# Substitutions in an antibody Fv against a putative pterin-4-alpha-carbinolamine dehydratase

The target is a bacterial protein, a putative pterin-4-alpha-carbinolamine dehydratase: MSDELQSRTCTPCRGDVPPMTKAEAKRQLAQTPAWTLSDDGRCIERSFTFDDFKDAMSFVAKLGELAETEGHHPDICFGWGWARVTWQTKKINGLHDNDFIMAAKTDGLAPT

The starting Fv is: VH: QITLKESGPTLVKPTQTLTLTCTFSGFSLSTIDMSFSWIRQPPGKALEWLASISSNDNTDYNPSLKSRLTVTKDTSKNQVVLTMTNMDPVDTATYYCARTKNMVFAYWGQGTLVTVSS VL: DIQMTQSPSSLSTSVGDRVTITCRASQDIVDEVAWYQQKPGKAPKLLIYGATTLESGVASRFSGSGSGTDFTFTISSLQPEDVATYFCQQDLTRDYTFGQGTKLEIK

A model of the two together, with the target as the first chain:
């Protein structure tokens, strides 16, 4: 877990910024090693496990509040005992520094 | 243990549109981040990537062929479909579908030979 | 686009020999190269990705090395079942390109 990434805040992304290449994303993933690159290289994803549905829903609610505060939002799937979180910068249809900042902050919300 | 199988016509005439279907089994398109690609190989020649489609319906096309290609998914049938317009004898090739995993072609179908001639 | 140039185009060696195939990218692709084996009449099979990482279930006699623009694929001791055409492929960008292939035969 990277404390440097967790301490940063998201910045607005211009639509003309090129998305990260696969190599750039892999370097950033070294700081968030629990996250995986999607099959098409456009997003990163992590699955989380919980004891029950209530704990999963609580995690998702906390993540929702964080996303509103930072102005950068994930896609989330969850059910009984699990959640799956996907980060991408939709404006550039790919990955940006903000996605890794939010991945690190997301890790900080998960129970140990 | 994904299984991929290409199907479609084996002979088309010049100027016709080719439609190929890749049917997969062992999973559902709706449940997992999965990307699929179409690659062709003329007899005795190199592989050529044609198109890809992601679980989110993002598409990528070979720039030299982009105007002739369309790739789509039909999640109700576990199928990925390639359409290629204005076929020419130089398009004679074996056409493969593959699962694209982390931007590499991890699993391939057996391929289907498409011959373009009068 | 990123061109991949493979060398040699064909190669004939003996069982037990060390085989080396090279691939050059037209620009820096860091380590984003994959290697495929295609046996006669069959679909390609992924052997190596990320320049050096062996795909699960692939024999340890296969290896890859290199970074930047110059990449090497090696078979440490050629076996009869390794008769195939071998391809490199860049996957740095989503406009994937392949080398022209190296046909490997046994003397």
């Amino acid at each position: 877990m990277s404390d440097e990434l967790q301490s940063r805040t998201c910045t607005p992304c211009r639509g003309d910024v090129p998305p990260m290449t696969k190599a750039e994303a892999k370097r950033q993933l070294a700081q968030t090693p629990a996250w995986t690159l999607s099959d098409d290289g456009r997003c990163i994803e992590r699955s989380f496990t919980f004891d029950d549905f209530k704990d999963a829903m609580s995690f998702v609610a906390k993540l929702g509040e964080l996303a509103e505060t930072e102005g950068h939002h994930p896609d989330i799937c969850f059910g009984w005992g699990w959640a799956r979180v996907t980060w991408q910068t939709k404006k550039i249809n790919g990955l940006h520094d903000n996605d890794f900042i939010m991945a690190a902050k997301t890790d900080g919300l998960a129970p140990t | 243990q994904i299984t991929l199988k290409e199907s479609g016509p084996t002979l088309v005439k010049p100027t016709q549109t080719l439609t190929l279907t890749c049917t997969f089994s062992g999973f559902s398109l709706s449940t997992i981040d999965m990307s699929f690609s179409w690659i062709r190989q003329p007899p005795g020649k190199a592989l050529e990537w044609l198109a890809s489609i992601s679980s989110n319906d993002n598409t990528d096309y070979n720039p030299s062929l982009k105007s002739r290609l369309t790739v789509t998914k039909d999640t109700s049938k576990n199928q990925v479909v390639l359409t290629m317009t204005n076929m020419d004898p130089v398009d004679t090739a074996t056409y493969y579908c593959a699962r694209t995993k982390n931007m590499v072609f991890a699993y391939w179908g057996q391929g289907t030979l498409v011959t373009v001639s009068s | 686009d990123i061109q991949m140039t493979q060398s040699p185009s064909s190669l004939s060696t003996s069982v037990g020999d060390r085989v080396t195939i090279t691939c050059r990218a037209s620009q820096d692709i860091v380590d984003e190269v994959a290697w495929y084996q295609q046996k006669p009449g069959k679909a390609p099979k992924l052997l190596i990705y990320g320049a050096t990482t062996l795909e699960s279930g692939v024999a340890s006699r296969f290896s890859g090395s290199g970074s930047g623009t110059d990449f090497t694929f090696t078979i440490s001791s050629l076996q009869p079942e390794d008769v195939a055409t071998y391809f490199c492929q860049q996957d740095l960008t989503r406009d994937y390109t392949f080398g022209q292939g190296t046909k490997l035969e046994i003397k």

Antibody residues carry H: or L: for the heavy or light chain and are numbered sequentially along each; target residues have no prefix. All structures and binding effects here are computed estimates that await experimental confirmation.

The site has a helical part, presenting the positive K22 and K26, and a loop where the negative D39 and D40 lie near R42. The light chain mostly faces the helix, and the heavy chain the loop. Each mutant is made from, and compared with, the parent, meaning the best design so far.

## H:S54K

H:S54K makes for a far worse predicted binder. In the parent, this small CDR-H2 serine rests against D40. Lysine might seem a natural partner for that acid, but the mutant has no reliable modelled placement. The long side chain may simply lack room.

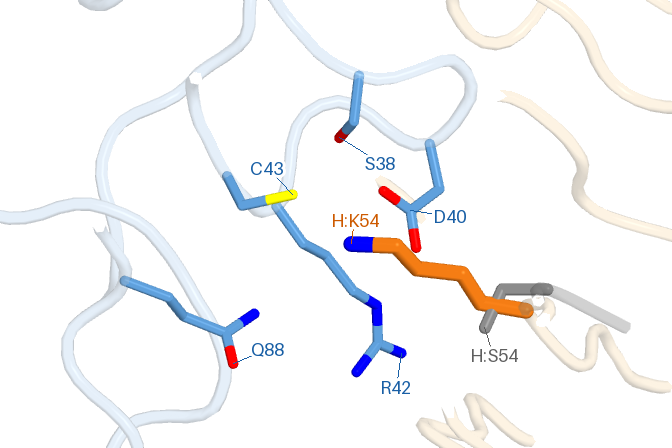
H:S54K, with the old side chain gray, the new one orange, and target residues including D40 and R42 blue. In every panel, a dashed line is a polar contact in that particular model; the text follows the consensus of the predictions, so the two can differ.

## H:D60S

The H:D60S mutant is predicted to bind less strongly than the parent. The CDR-H2 aspartate forms a salt bridge with R42, which neutral serine cannot do. Losing that pair is the likely cost, although the new complex is too uncertain to inspect.

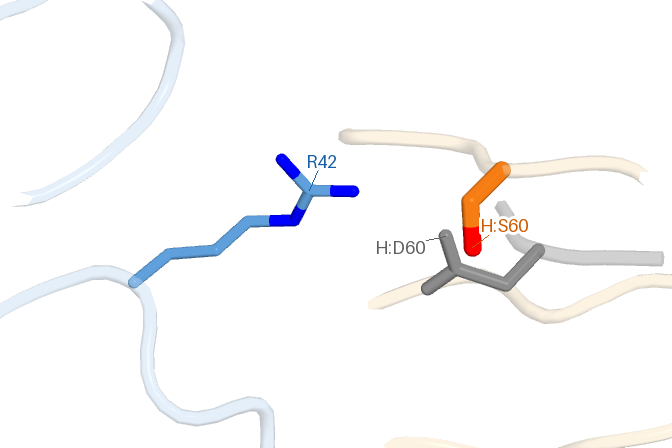
H:D60S beside target R42.

## H:S35I

With H:S35I, the complex is expected to be far less stable. This CDR-H1 serine only grazes D39 and D40, and no dependable pose emerges with isoleucine. A branched hydrocarbon plausibly crowds the two acids: a position with little contact need not have space to spare.

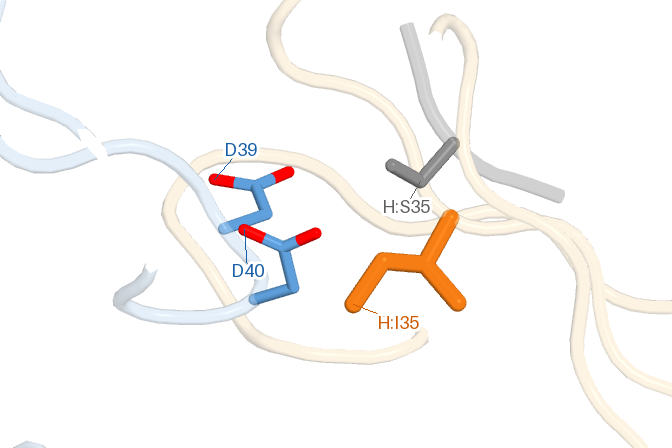
H:S35I near target D39 and D40.

## L:E32M

Modelled binding moves downward after L:E32M. The CDR-L1 glutamate lies against K22 and K26 and forms salt bridges with both. Methionine offers length without charge, which probably explains the loss, though its own contacts cannot be assigned reliably.

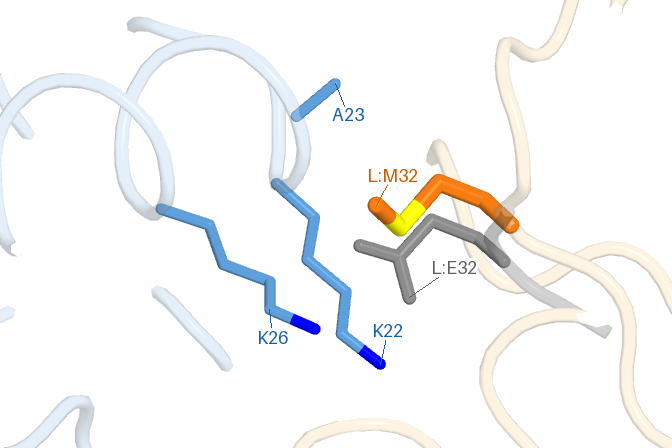
L:E32M with target K22, A23 and K26.

## H:N58T

Should H:N58T be adopted, the target is predicted to be held about as tightly. Threonine keeps this CDR-H2 position against R42 but gives up the hydrogen bond to N93, suggesting that the bond adds little. The parent keeps asparagine.

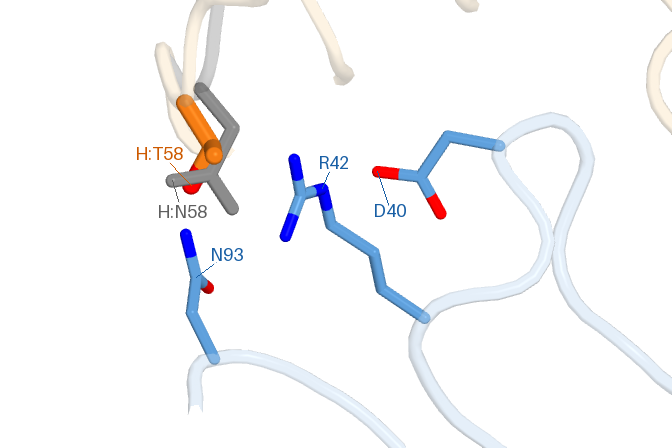
H:N58T with target D40, R42 and N93.

## H:N102Q

H:N102Q yields a better predicted binder and becomes the parent. Both residues hydrogen-bond to K22 and D39 through the CDR-H3 backbone, so their own contacts do not explain the gain. Elsewhere, H:I32 now meets R84 and H:S35 settles against D39, so the longer amide may subtly reseat the heavy chain.

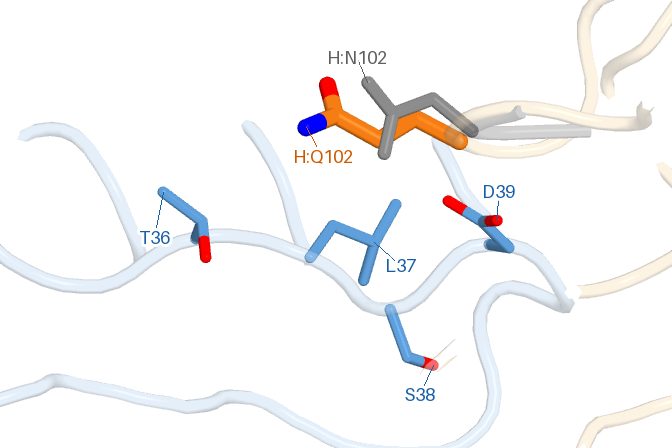
H:N102Q alongside target T36, L37, S38 and D39.

## H:N56R

In the model, the H:N56R mutant binds more strongly than the parent, and it is carried forward. The CDR-H2 asparagine hardly reaches D40, whereas arginine forms salt bridges with E45 and D75. Its length and positive charge appear to recruit acids beyond the central loop.

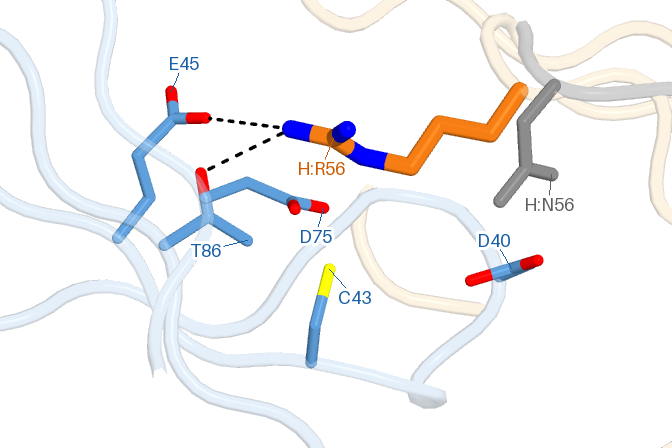
H:N56R among target residues including D40, E45 and D75.

## L:L92N

Once the binder acquires L:L92N, the computed complex is more stable, making this the new parent. The CDR-L3 leucine leans on T21 and A23. Asparagine keeps the main-chain hydrogen bond with K22 and trades that packing for a bond to the A23 backbone, while L:R94 stops packing against D40. This end of the helix seems to prefer a polar partner.

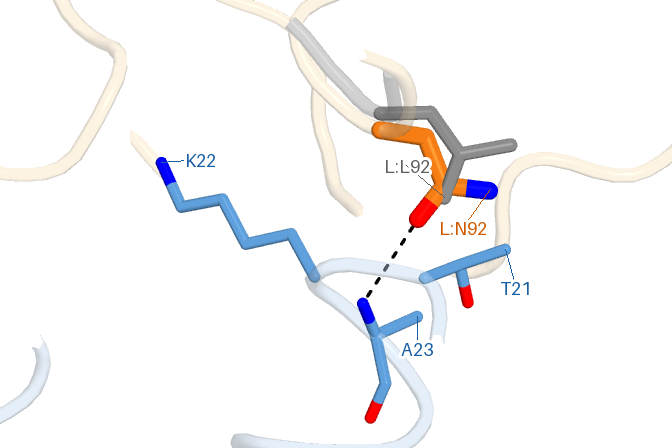
L:L92N beside target T21, K22 and A23.

## L:N92D

Predicted binding moves neither up nor down appreciably after L:N92D, so asparagine stays. Aspartate retains the existing bonds, touches T21, and adds hydrogen bonds to T21 and the K22 backbone. The cost of stripping water from a charged group may offset these additions.

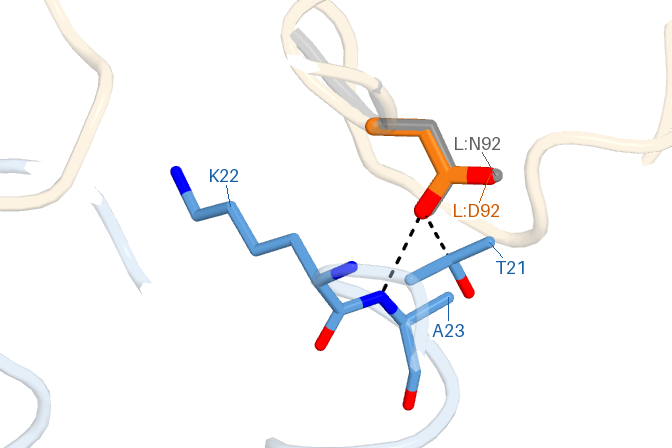
L:N92D beside target T21, K22 and A23.

## H:R99H

With H:R99H, the expected grip on the target is about the same. The CDR-H3 salt bridge to D39 becomes a hydrogen bond, so a polar partner may suffice here without a full charge. Arginine remains in the parent.

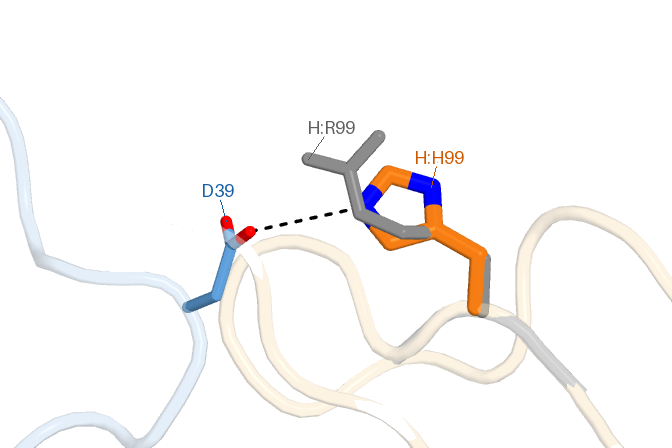
H:R99H next to target D39.

## H:I32E

H:I32E leaves predicted binding essentially unchanged and is not kept. In CDR-H1, packing against R84 gives way to a salt bridge with it, while H:S54 loses its packing on D40. These changes may roughly cancel.

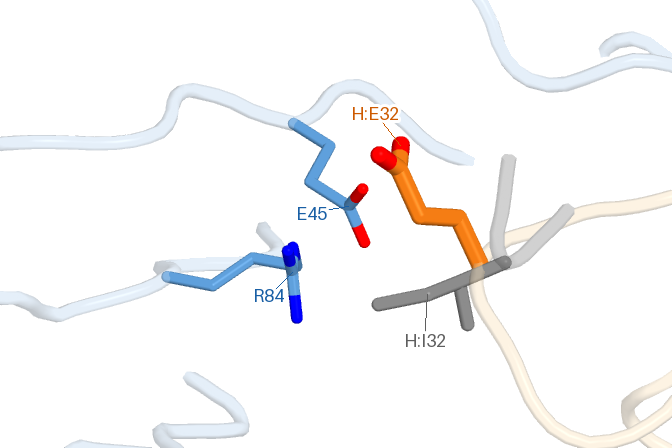
H:I32E with target E45 and R84.

## H:D33S

The H:D33S mutant is computed to bind about as strongly as the parent, which stands. The CDR-H1 aspartate contacts S38 and D39 and bonds to the D39 backbone, but puts like charges close together. Serine avoids that repulsion and makes a main-chain bond with D39. However, local packing and a main-chain bond from H:Q102 to D39 disappear, perhaps balancing the relief.

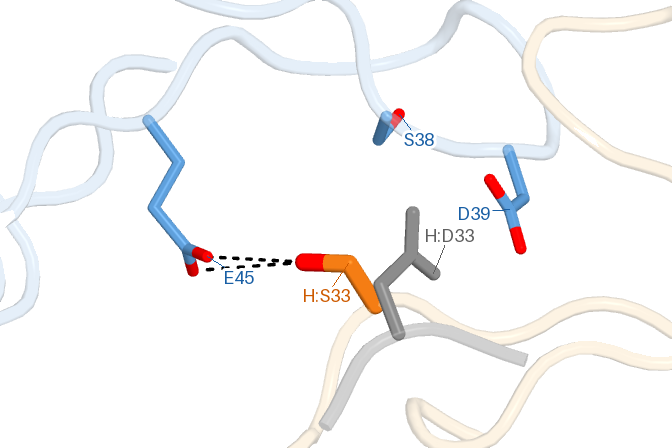
H:D33S near target S38, D39 and E45.

## L:D31W

Given L:D31W, the complex is predicted to be less stable. The CDR-L1 aspartate pairs with K26, whereas tryptophan finds no lasting contact. A new hydrogen bond from H:R56 to T86 apparently cannot replace the salt bridge.

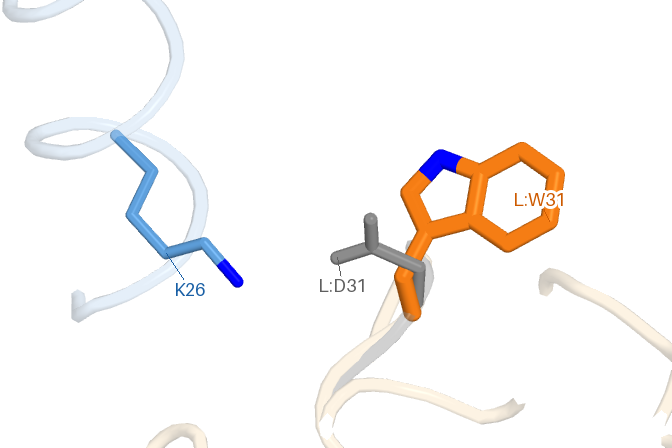
L:D31W beside target K26.

## L:R94P

Computed binding falls after L:R94P. Despite their like charges, this CDR-L3 arginine lies against R42, and it also hydrogen-bonds to the D40 backbone. Proline cannot donate that bond and scarcely meets R42. Backbone bonds from H:S35 and H:Q102 to D39 are lost too, although H:T100 gains one, so the damage may extend across both chains.

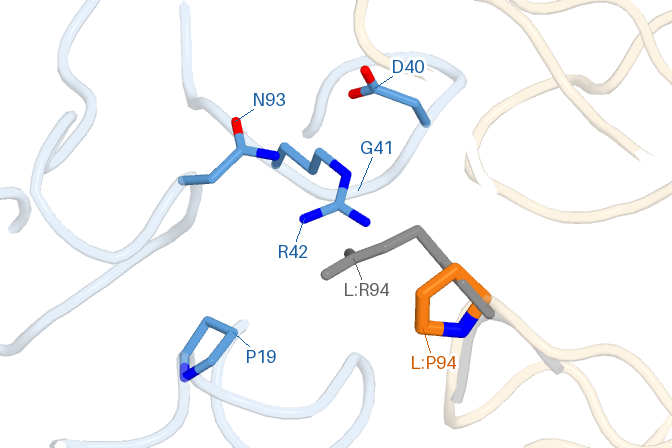
L:R94P with target residues including D40, G41 and R42.

## H:Q102N

Should H:Q102N restore the starting residue, the target is expected to be held more weakly. The backbone bonds to K22 and D39 again persist and offer no explanation. The reversal does show that the preference for glutamine survives alongside H:R56 and L:N92.

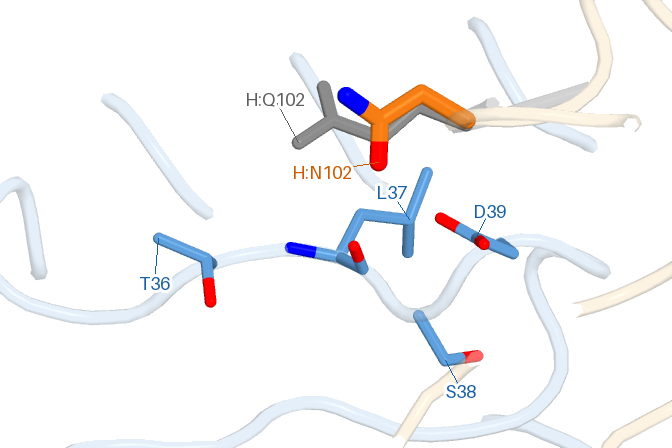
H:Q102N alongside target T36, L37, S38 and D39.

## H:D60R

H:D60R produces a worse predicted binder. The salt bridge to R42 vanishes, and the new arginine barely reaches its like-charged neighbor. Contacts around D39 and D40 also rearrange. Together with H:D60S, this points to a need for negative charge here.

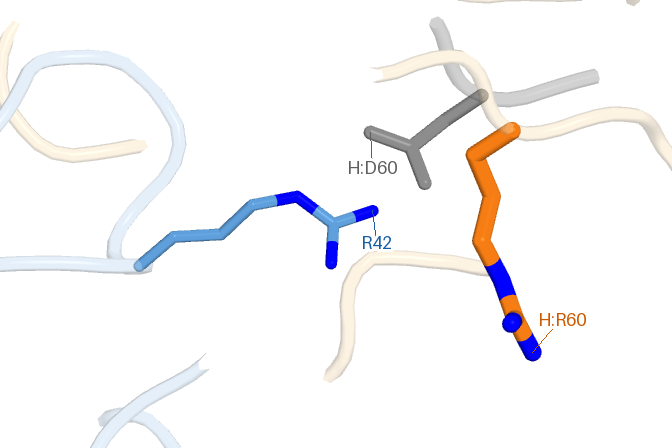
H:D60R beside target R42.

## H:S35T

The H:S35T mutant roughly matches the parent in modelled affinity, and serine stays. Threonine preserves the packing and backbone bond with D39 and adds contact with D40, which gains packing from L:R94 but loses it from H:S54. Since threonine is branched too, isoleucine's problem is more likely its greater bulk or missing hydroxyl.

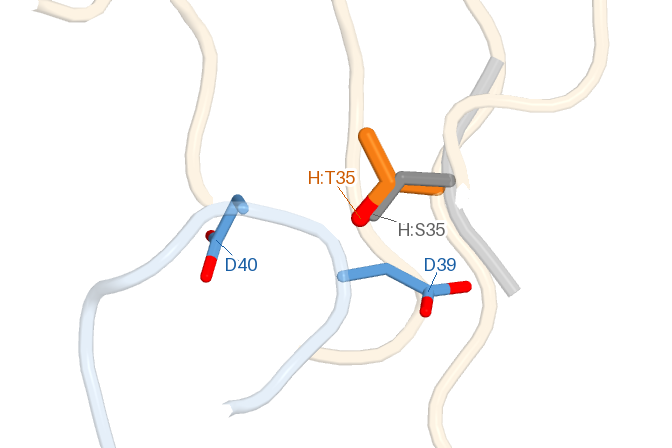
H:S35T near target D39 and D40.

## L:G50S

With L:G50S, the predicted complex is about as stable as before. The CDR-L2 glycine just brushes K26, and serine adds a hydrogen bond to it. That lysine already pairs with L:D31 and L:E32, so another partner may add little. Glycine is retained.

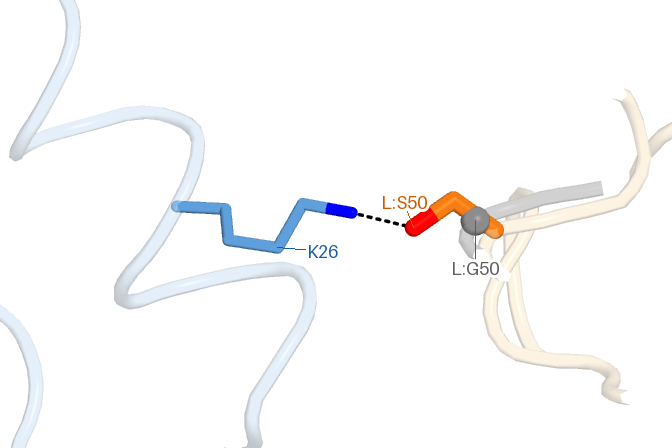
L:G50S beside target K26.

## The resulting design and what the target favors

The best design overall is H:N102Q+H:N56R+L:L92N, predicted to bind far better than the start, with a confidently modelled interface: VH: QITLKESGPTLVKPTQTLTLTCTFSGFSLSTIDMSFSWIRQPPGKALEWLASISSRDNTDYNPSLKSRLTVTKDTSKNQVVLTMTNMDPVDTATYYCARTKQMVFAYWGQGTLVTVSS VL: DIQMTQSPSSLSTSVGDRVTITCRASQDIVDEVAWYQQKPGKAPKLLIYGATTLESGVASRFSGSGSGTDFTFTISSLQPEDVATYFCQQDNTRDYTFGQGTKLEIK

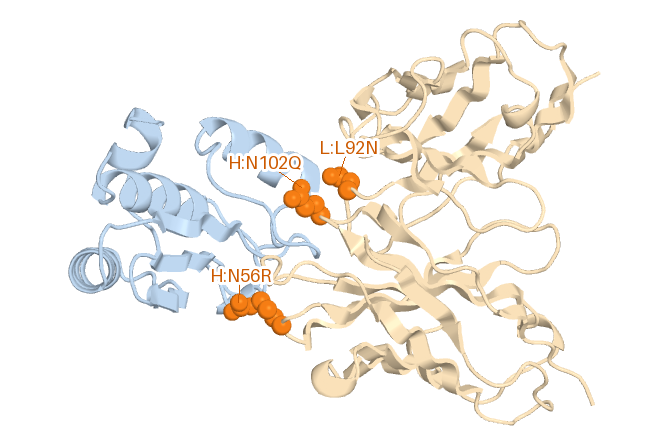
The whole final complex, with the target pale blue, the binder pale orange and side chains that differ from the start as orange spheres.

The predictions favor acids facing the target's positive charges: L:D31 and L:E32 at the helix lysines, and H:D60 at R42. L:D91 also pairs with K22, and H:M103 lies against K22, D40 and G41, though neither is varied here.

Around the acidic loop, they favor small polar residues at H:35 and H:54, glutamine over asparagine at H:102, and arginine over proline at L:94. Asparagine or aspartate suits L:92. Arginine is preferred at H:56, although its salt bridges are not among the final model's contacts, leaving that explanation tentative.

The changes to avoid, by these predictions, are bulky residues close to D39 and D40 and removal or reversal of the charges facing K22, K26 and R42. An extra hydrogen bond or salt bridge alone does not guarantee better computed binding.